Substitutions in an antibody Fv against spermine/spermidine acetyltransferase

The target is spermine/spermidine acetyltransferase from Bacillota: MVRLAEVTADNWYQVAKLKFADSQKGFVALNSFSLAQAHYMPHCMPLAVYDDDTLVGFCMYGLDPEDGQYWIMRLMVDEKFQSRGYGRKAMELVLGIIRKDACGHAVYLSSEPENAWGKALYESLGFIPDGRVIDGEIVYKLEY

The starting Fv is: VH: QVQLQESGPGLVKPSETLSLTCTVSGFPVLFYKLHWVRQAPGKGLEWLGVIYHRDKTHYNTPFTSRLTISVDTSKNQFSLKLSSVTAADTAVYYCARISRGGDTHWGQGTLVTVSS VL: EIVLTQSPDFQSVTPKEKVTITCRASQSVKKSLHWYQQKPDQSPKLLIKHASTLASGIPSRFSGSGSGTDFTLTINSLEAEDAATYYCQQSNNLQWTFGQGTKLEIK

Backbone model:
């Protein structure tokens, strides 16, 4: 069963050691960087992705203080666990968390145009490009 | 509050290296794509380059052999070095960043004159 | 490289008149076109983001429109303080590019 868990003193190192697929290297922030970001920017909510007791991935979301919108800022699945639906399950769980905020009505993310897997995943979840491109990244919006 | 401020020498001799620092506050320097832009007197805005993901860079084509952009996380700063300068490099230099919502934040600019 | 071409290069206008400035991109930038105002000895000031969204603190007499390759900045009732140079800028890719600028003067 895929579940989200807090990043803690007991698992942070294993989260930091998760490996990106070769196609993602150099385009996505290291998990260690994201954990440091979350420590200093408390609106960032880092989460470990487990399948039962097996750590398979990492994600991070938050309410951005500059625009007041929810963003999914990080999503990765370890290279060993690719193509098993973990990215989709993690996203569905994060969206469930965000939808519980009574003040929210939309969630955003951005992605490189070359990220065909991400594009396919986000569109399958109902994300639609909102017409913005910011520093080469396409902005997607999901309304609910 | 997001703020950016350029600093460095106002005068640089021809053939030497122009070196500028952008000090940022209100955000950690490593979390954003960070740009340098310049404007020669009486001319338009010219994009120089960007640094992102700690050490990934993209430079405007005329500058690829002379330009280096780098980050110093300990001081929350990023820097520009432009080697082998000539009078054509005299300009106001700006550091800048764009937010997720599309707002841009600019430094106040610093004039660098290249003269003997 | 995405080239942005502004028109006109210069315009002398009477206060309270409507001013229109255009920006054409050499390829689609979708809505990733921004407008700036710059006064002498100042940094560029963002007016319009994402083609049509008014930036924070900008008077409602400024508006923007367009998508793809053709964009317009409009000042509906020009005020004396609007004398400045105006630039369009795109962020559709990592390399920003700017229009050549449009200088507005008050008659």
């Amino acid at each position: 069963m895929v579940r989200l868990a807090e990043v803690t003193a007991d698992n942070w190192y294993q989260v930091a050691k998760l490996k990106f697929a070769d196609s993602q290297k150099g385009f996505v922030a290291l998990n260690s960087f994201s954990l440091a970001q979350a420590h200093y920017m408390p609106h960032c909510m880092p989460l470990a992705v487990y399948d039962d007791d097996t750590l398979v991935g990492f994600c991070m979301y938050g309410l951005d203080p500059e625009d007041g919108q929810y963003w999914i800022m990080r999503l990765m699945v370890d290279e060993k666990f690719q193509s098993r639906g973990y990215g989709r399950k993690a996203m569905e769980l994060v969206l469930g968390i965000i939808r519980k905020d009574a003040c929210g009505h939309a969630v955003y993310l951005s992605s490189e145009p070359e990220n065909a897997w991400g594009k396919a995943l986000y569109e399958s979840l109902g994300f639609i490009p909102d017409g913005r491109v910011i520093d080469g990244e396409i902005v997607y919006k999901l309304e609910y | 509050q997001v703020q950016l401020q350029e600093s460095g020498p106002g005068l640089v001799k021809p053939s030497e290296t122009l070196s500028l620092t952008c000090t940022v506050s209100g955000f950690p320097v490593l979390f954003y794509k960070l740009h340098w832009v310049r404007q020669a007197p009486g001319k338009g805005l010219e994009w120089l380059g960007v640094i992102y993901h700690r050490d990934k860079t993209h430079y405007n084509t005329p500058f690829t052999s002379r330009l280096t952009i780098s980050v110093d996380t300990s001081k929350n700063q990023f820097s520009l070095k432009l080697s082998s300068v000539t009078a054509a490099d005299t300009a106001v230099y700006y550091c800048a960043r764009i937010s997720r919502g599309g707002d841009t934040h600019w430094g106040q600019g610093t004039l660098v004159t290249v003269s003997s | 490289e995405i080239v942005l071409t502004q028109s006109p290069d210069f315009q002398s206008v009477t206060p309270k008149e409507k001013v229109t400035i255009t920006c054409r991109a050499s390829q689609s930038v979708k809505k990733s076109l921004h407008w700036y105002q710059q006064k002498p000895d100042q940094s560029p000031k963002l007016l319009i983001k994402h083609a049509s969204t008014l930036a924070s603190g900008i008077p409602s007499r400024f508006s923007g429109s367009g998508s793809g390759t053709d964009f317009t900045l409009t000042i509906n009732s020009l005020e004396a303080e609007d004398a400045a140079t105006y630039y369009c800028q795109q962020s559709n890719n990592l390399q920003w590019t700017f229009g050549q600028g449009t200088k507005l003067e008050i008659k």

All structures and binding effects here are computed predictions, not measurements.

The first mutant combines L:Ser32→Ala and L:Asn92→Tyr (H: and L: mark the binder's heavy and light chains, target residues have no prefix, and each chain is numbered sequentially). Both old residues rest against target Val133, and the serine hydrogen-bonds to its backbone. Predicted binding under this pair is improved, and the mutant becomes the parent sequence, the best design so far. Both new residues still touch Val133. The serine's bond is gone, but backbone hydrogen bonds appear from L:Tyr92 to Gly136 and from H:Arg100 to Arg132. This target loop may sit better, though neither substitution can be credited alone.

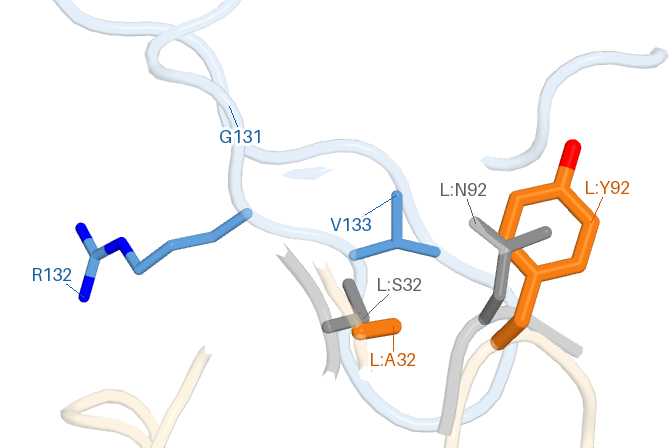
L:Ser32→Ala and L:Asn92→Tyr by target Gly131, Arg132 and Val133, with old side chains gray, new ones orange and target residues blue. In every panel, a dashed line is a polar contact in that particular model; the description keeps to bonds found in a majority of the models.

Next come H:Gly101→Glu and L:Tyr92→Phe. The glycine grazes target Asp67 and Arg132, while the tyrosine contacts Val133 and Gly136. Here the prediction is that binding is sharply down, so the parent sequence stays. No reliable pose emerges, leaving no contacts to interpret. Repulsion between the glutamate and acidic Glu66 and Asp67 is plausible, but losing the tyrosine hydroxyl could also matter.

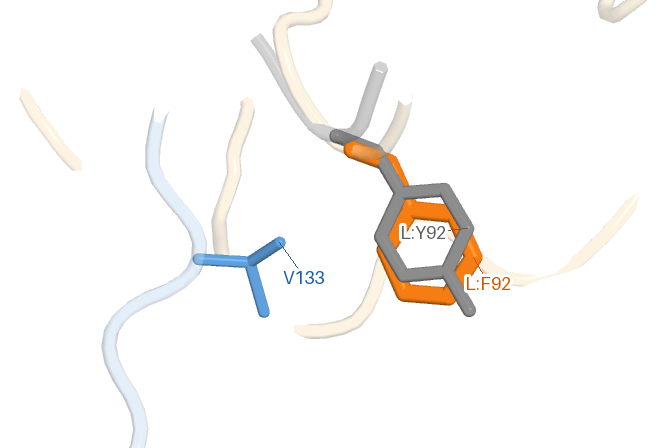
L:Tyr92→Phe beside target Val133.

H:Arg54→Glu reverses the charge of a residue with no lasting target contact. With this substitution, the Fv is expected to bind better, and it is kept. The glutamate lies against target Leu30 and hydrogen-bonds to its backbone, while neighboring H:His53 settles onto Ala29 and Phe33. The gain probably comes from bringing this heavy-chain loop into fuller contact.

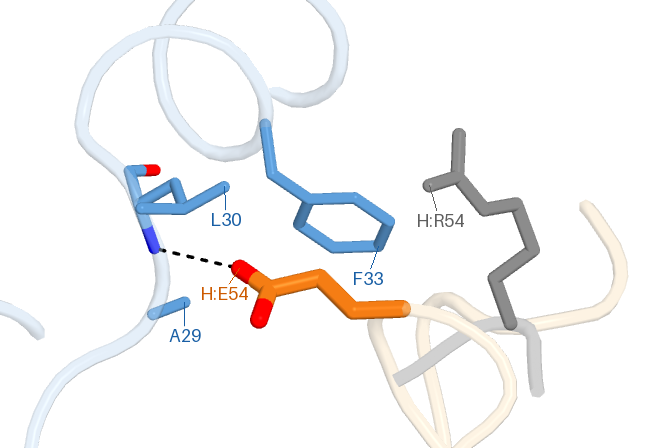
H:Arg54→Glu with target Ala29, Leu30 and Phe33.

H:Gly101→Leu, L:Lys31→Phe and L:Asn93→Val change three peripheral residues. The glycine skims target Asp67 and Arg132, the lysine Gly131, and the asparagine Asp135 and Gly136. Modelled binding under the trio is roughly preserved, and the parent sequence stands. The leucine meets Asp67 and H:Glu54 reaches Phe33, but the new light-chain residues remain marginal. Meanwhile H:Tyr32 leaves Met41, L:His50 leaves Ile134, and H:Lys33 loses its bond to the Asp135 backbone. Gains and losses may cancel.

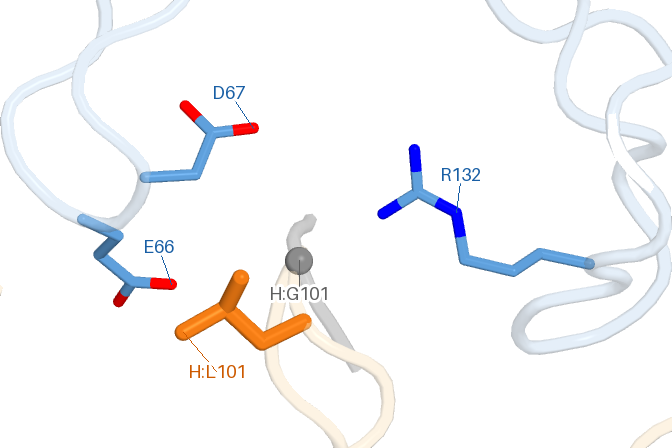
H:Gly101→Leu near target Glu66, Asp67 and Arg132.

L:Trp96→His replaces a residue that hydrogen-bonds to target Asp135. The computed call is that binding is down, so tryptophan stays. Histidine keeps the bond, and contacts appear elsewhere with Tyr40, Glu66 and Gly131. However, H:Pro28 loses Met41, H:Ile98 loses Ile134, and H:Lys33 loses its bond to the Asp135 backbone. The larger ring probably supports the surrounding interface in a way that one hydrogen bond cannot.

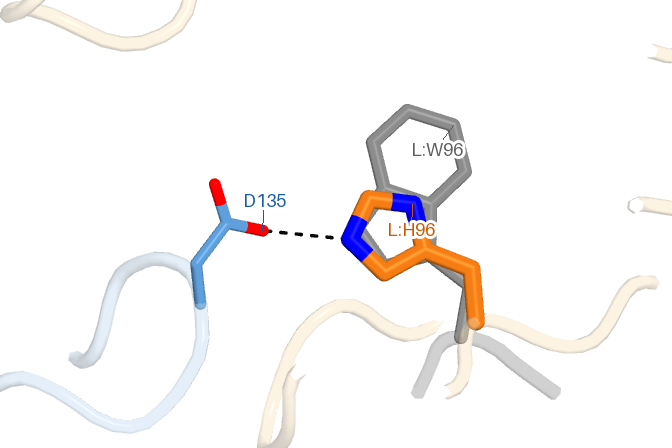
L:Trp96→His beside target Asp135.

The next mutant carries H:Ile98→Met, H:Ser99→Asn and L:Asn93→Thr. The isoleucine sits against target Ile134, the serine brushes Glu66 and Ile134, and the asparagine brushes Asp135 and Gly136. If these are made, the Fv is predicted to bind better, and all three enter the parent sequence. Methionine keeps Ile134, H:Asn99 hydrogen-bonds to Glu66, and threonine remains peripheral. H:Glu54 gains Phe33, while L:Leu94 loses Asp135. Flexible methionine may fit better, or the new bond may help, but their effects are not separated.

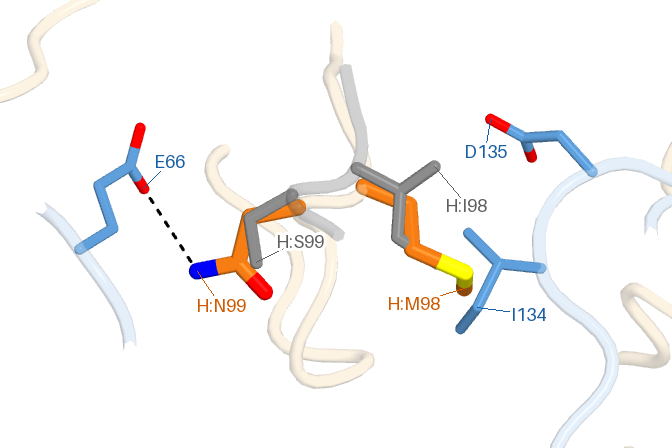
H:Ile98→Met and H:Ser99→Asn with target Glu66, Ile134 and Asp135.

L:Lys30→Glu reverses a charge that only just reaches target Ile138. Predicted binding under this substitution is essentially preserved, and the parent sequence keeps lysine. The glutamate merely grazes Val133, suggesting that this position lies too far out for its charge to matter much.

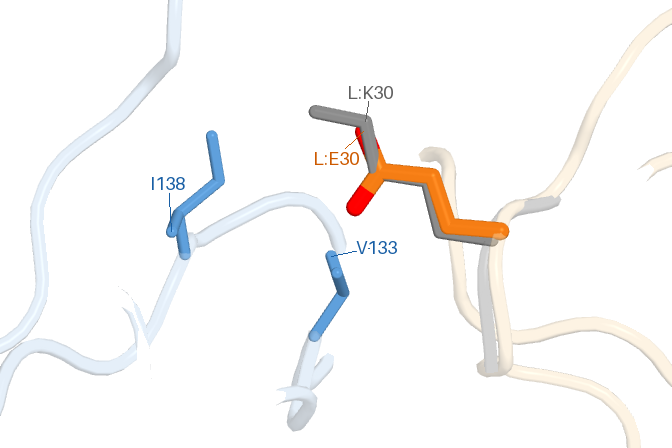
L:Lys30→Glu near target Val133 and Ile138.

L:Tyr92→Trp enlarges the ring resting on target Val133. The modelled verdict is that binding is about flat, so tyrosine stays. Tryptophan covers Ile138 as well as Val133, but L:Ser91 loses its backbone hydrogen bond with Asp135. The added surface may be paid for by poorer backbone pairing next door.

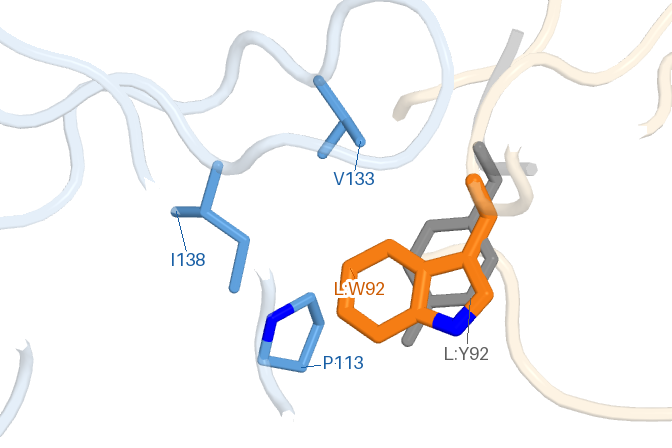
L:Tyr92→Trp with target Pro113, Val133 and Ile138.

H:Tyr32→Ser removes a ring in faint contact with target Glu66. With it, the Fv is expected to bind about equally well, and the substitution is not kept. Serine finds no stable partner, H:His53 leaves Ala29 and Phe33, and H:Asn99 loses its bond to Glu66. The contacts do not explain why this costs so little, unless those interactions are minor.

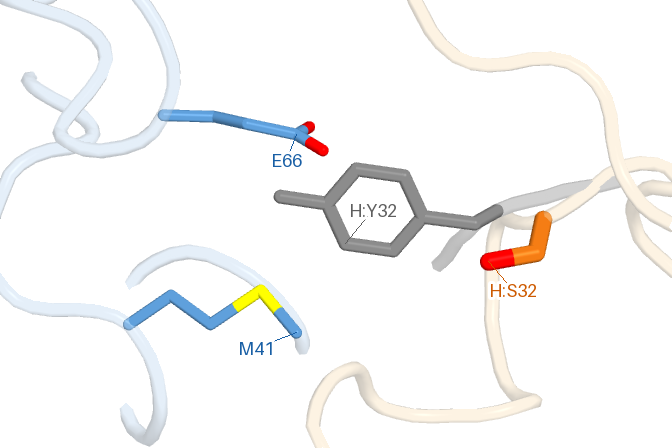
H:Tyr32→Ser near target Met41 and Glu66.

H:Gly101→Leu is now made alone, where glycine skims target Asp67 and Arg132. Computed binding under this substitution is improved, and leucine joins the parent sequence. It lies against Asp67, probably filling space without adding negative charge, although the bond from H:Asn99 to Glu66 disappears. In the earlier triple mutant, the accompanying substitutions or the different parent sequence may have masked this benefit.

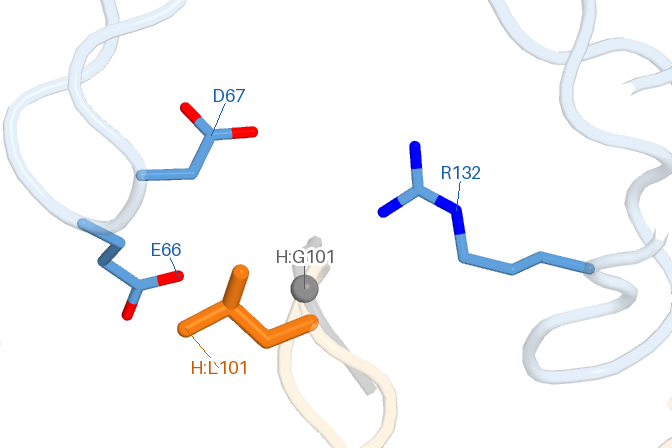
H:Gly101→Leu with target Glu66, Asp67 and Arg132.

H:Glu54→Arg and H:Met98→Ile restore two starting residues. The glutamate touches target Leu30 and Phe33 and bonds to the Leu30 backbone, while the methionine touches Ile134. The prediction for this pair is that binding is far down, and both are discarded. Arginine again finds no steady partner, isoleucine retains Ile134, and H:Arg100 loses packing against Asp64. The earlier single substitution suggests that H:Arg54 explains part of the drop, but H:Ile98 may contribute.

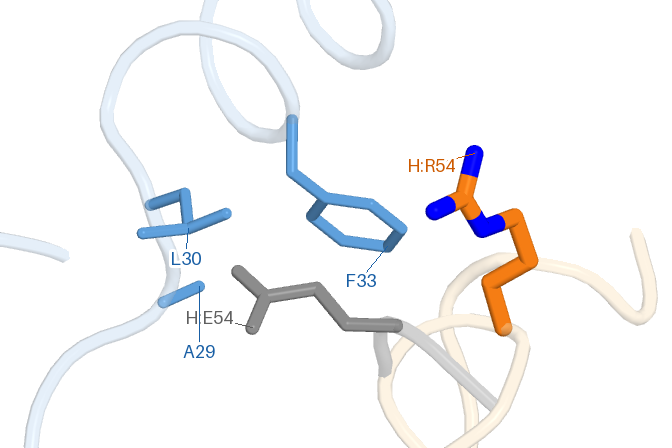
H:Glu54→Arg with target Ala29, Leu30 and Phe33.

H:Leu30→Val, H:His53→Glu and H:Leu101→Arg come together. H:Leu30 touches target Phe33, H:His53 touches Ala29 and Phe33, and H:Leu101 touches Asp67. If all three are made, the Fv is predicted to bind about as well, so the parent sequence is unchanged. Valine scarcely reaches Phe33, glutamate keeps only Phe33, and arginine hydrogen-bonds to the Glu66 backbone. That bond may offset the thinner packing and the loss of the bond from H:Lys33 to the Asp135 backbone.

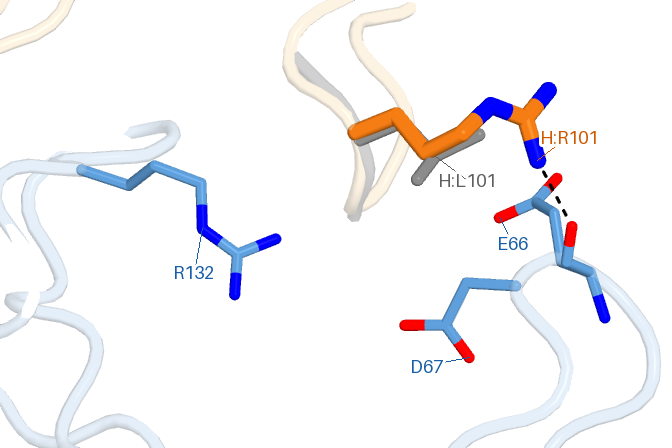
H:Leu101→Arg near target Glu66, Asp67 and Arg132.

L:Ala32→Met and L:His50→Leu alter two residues facing the same target loop. The alanine touches Val133, while the histidine rests on Arg132 and hydrogen-bonds to the Val133 backbone. Modelled binding under this pair is severely impaired, and neither is kept. Methionine reaches Arg132 and Val133, but leucine makes no lasting contact. L:Ser91 and H:Lys33 lose their bonds to the Val133 and Asp135 backbones, respectively, and H:Arg100 loses packing against Asp64. New contacts at Gly26 and Ala29 do not compensate. Added bulk, the missing histidine or both probably unseat the loop.

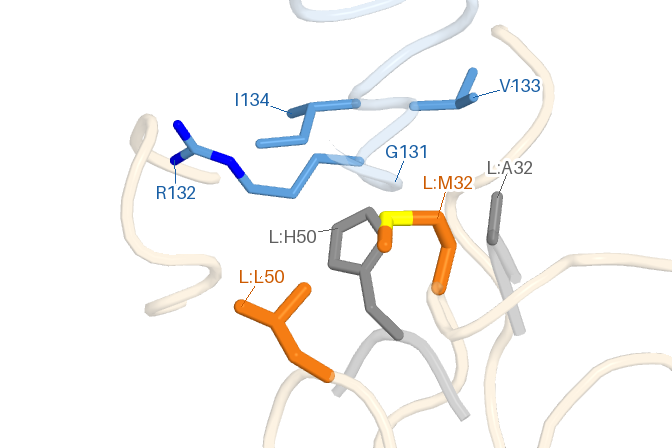
L:Ala32→Met and L:His50→Leu along target Gly131, Arg132, Val133 and Ile134.

H:Leu30→Ala and H:His53→Pro shrink two residues lying against target Phe33, the histidine also touching Ala29. With both made, the Fv is expected to bind better, and both are kept. Alanine only grazes Phe33, while proline stays against it. H:Glu54 gains Ala29 but gives up its bond to the target Leu30 backbone, so that bond appears dispensable. Proline may stiffen the loop in a useful shape, though the contacts do not explain the gain and alanine could share in it.

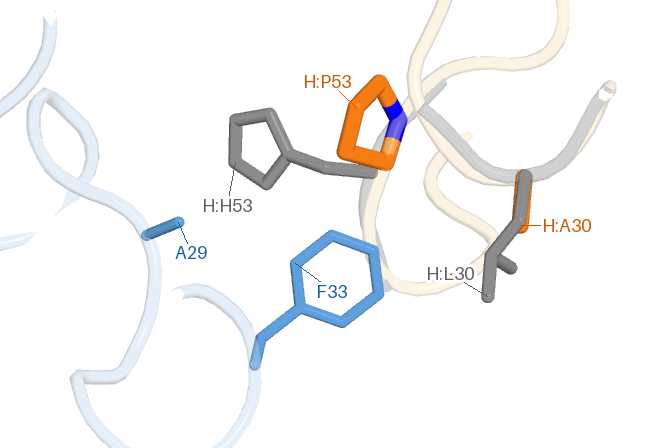
H:Leu30→Ala and H:His53→Pro beside target Ala29 and Phe33.

This mutant is the best overall, predicted to bind far better than the start. It carries H:Leu30→Ala, H:His53→Pro, H:Arg54→Glu, H:Ile98→Met, H:Ser99→Asn, H:Gly101→Leu, L:Ser32→Ala, L:Asn92→Tyr and L:Asn93→Thr.

Its sequence is: VH: QVQLQESGPGLVKPSETLSLTCTVSGFPVAFYKLHWVRQAPGKGLEWLGVIYPEDKTHYNTPFTSRLTISVDTSKNQFSLKLSSVTAADTAVYYCARMNRLGDTHWGQGTLVTVSS VL: EIVLTQSPDFQSVTPKEKVTITCRASQSVKKALHWYQQKPDQSPKLLIKHASTLASGIPSRFSGSGSGTDFTLTINSLEAEDAATYYCQQSYTLQWTFGQGTKLEIK

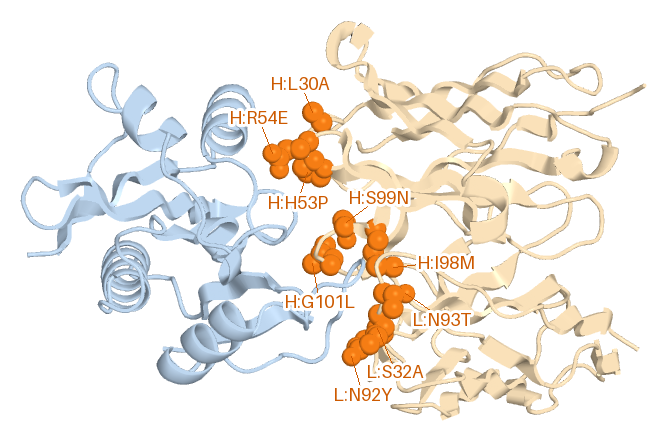
The final complex, with the target pale blue, the binder pale orange and side chains that differ from the start as orange spheres.

The predictions favor a binder that holds the target loop from Arg132 to Glu137 with hydrogen bonds and close packing. In the best design, H:Lys33, H:His35 and L:Trp96 bond to Asp135, the lysine also pairs with Glu137, and L:His50 and L:Ser91 engage the loop's backbone. Small L:Ala32 and an aromatic ring at L:92 suit Val133, while H:Met98 covers Ile134.

At the acidic patch, H:Arg97 and H:Arg100, never varied, form salt bridges with Glu66 and Asp64, and the predictions favor leucine at H:101. Across the surface from Ala29 to Met41, H:Pro28, H:Phe31 and H:Tyr32 supply ring packing, and the favored additions are glutamate at H:54 and the pairing of H:Ala30 with H:Pro53. Substitutions at peripheral L:30 and L:31 show no benefit.

The predictions argue against arginine at H:54 and histidine at L:96. They also strongly disfavor H:Glu101 with L:Phe92, and L:Met32 with L:Leu50, although each of these is tested only as a pair.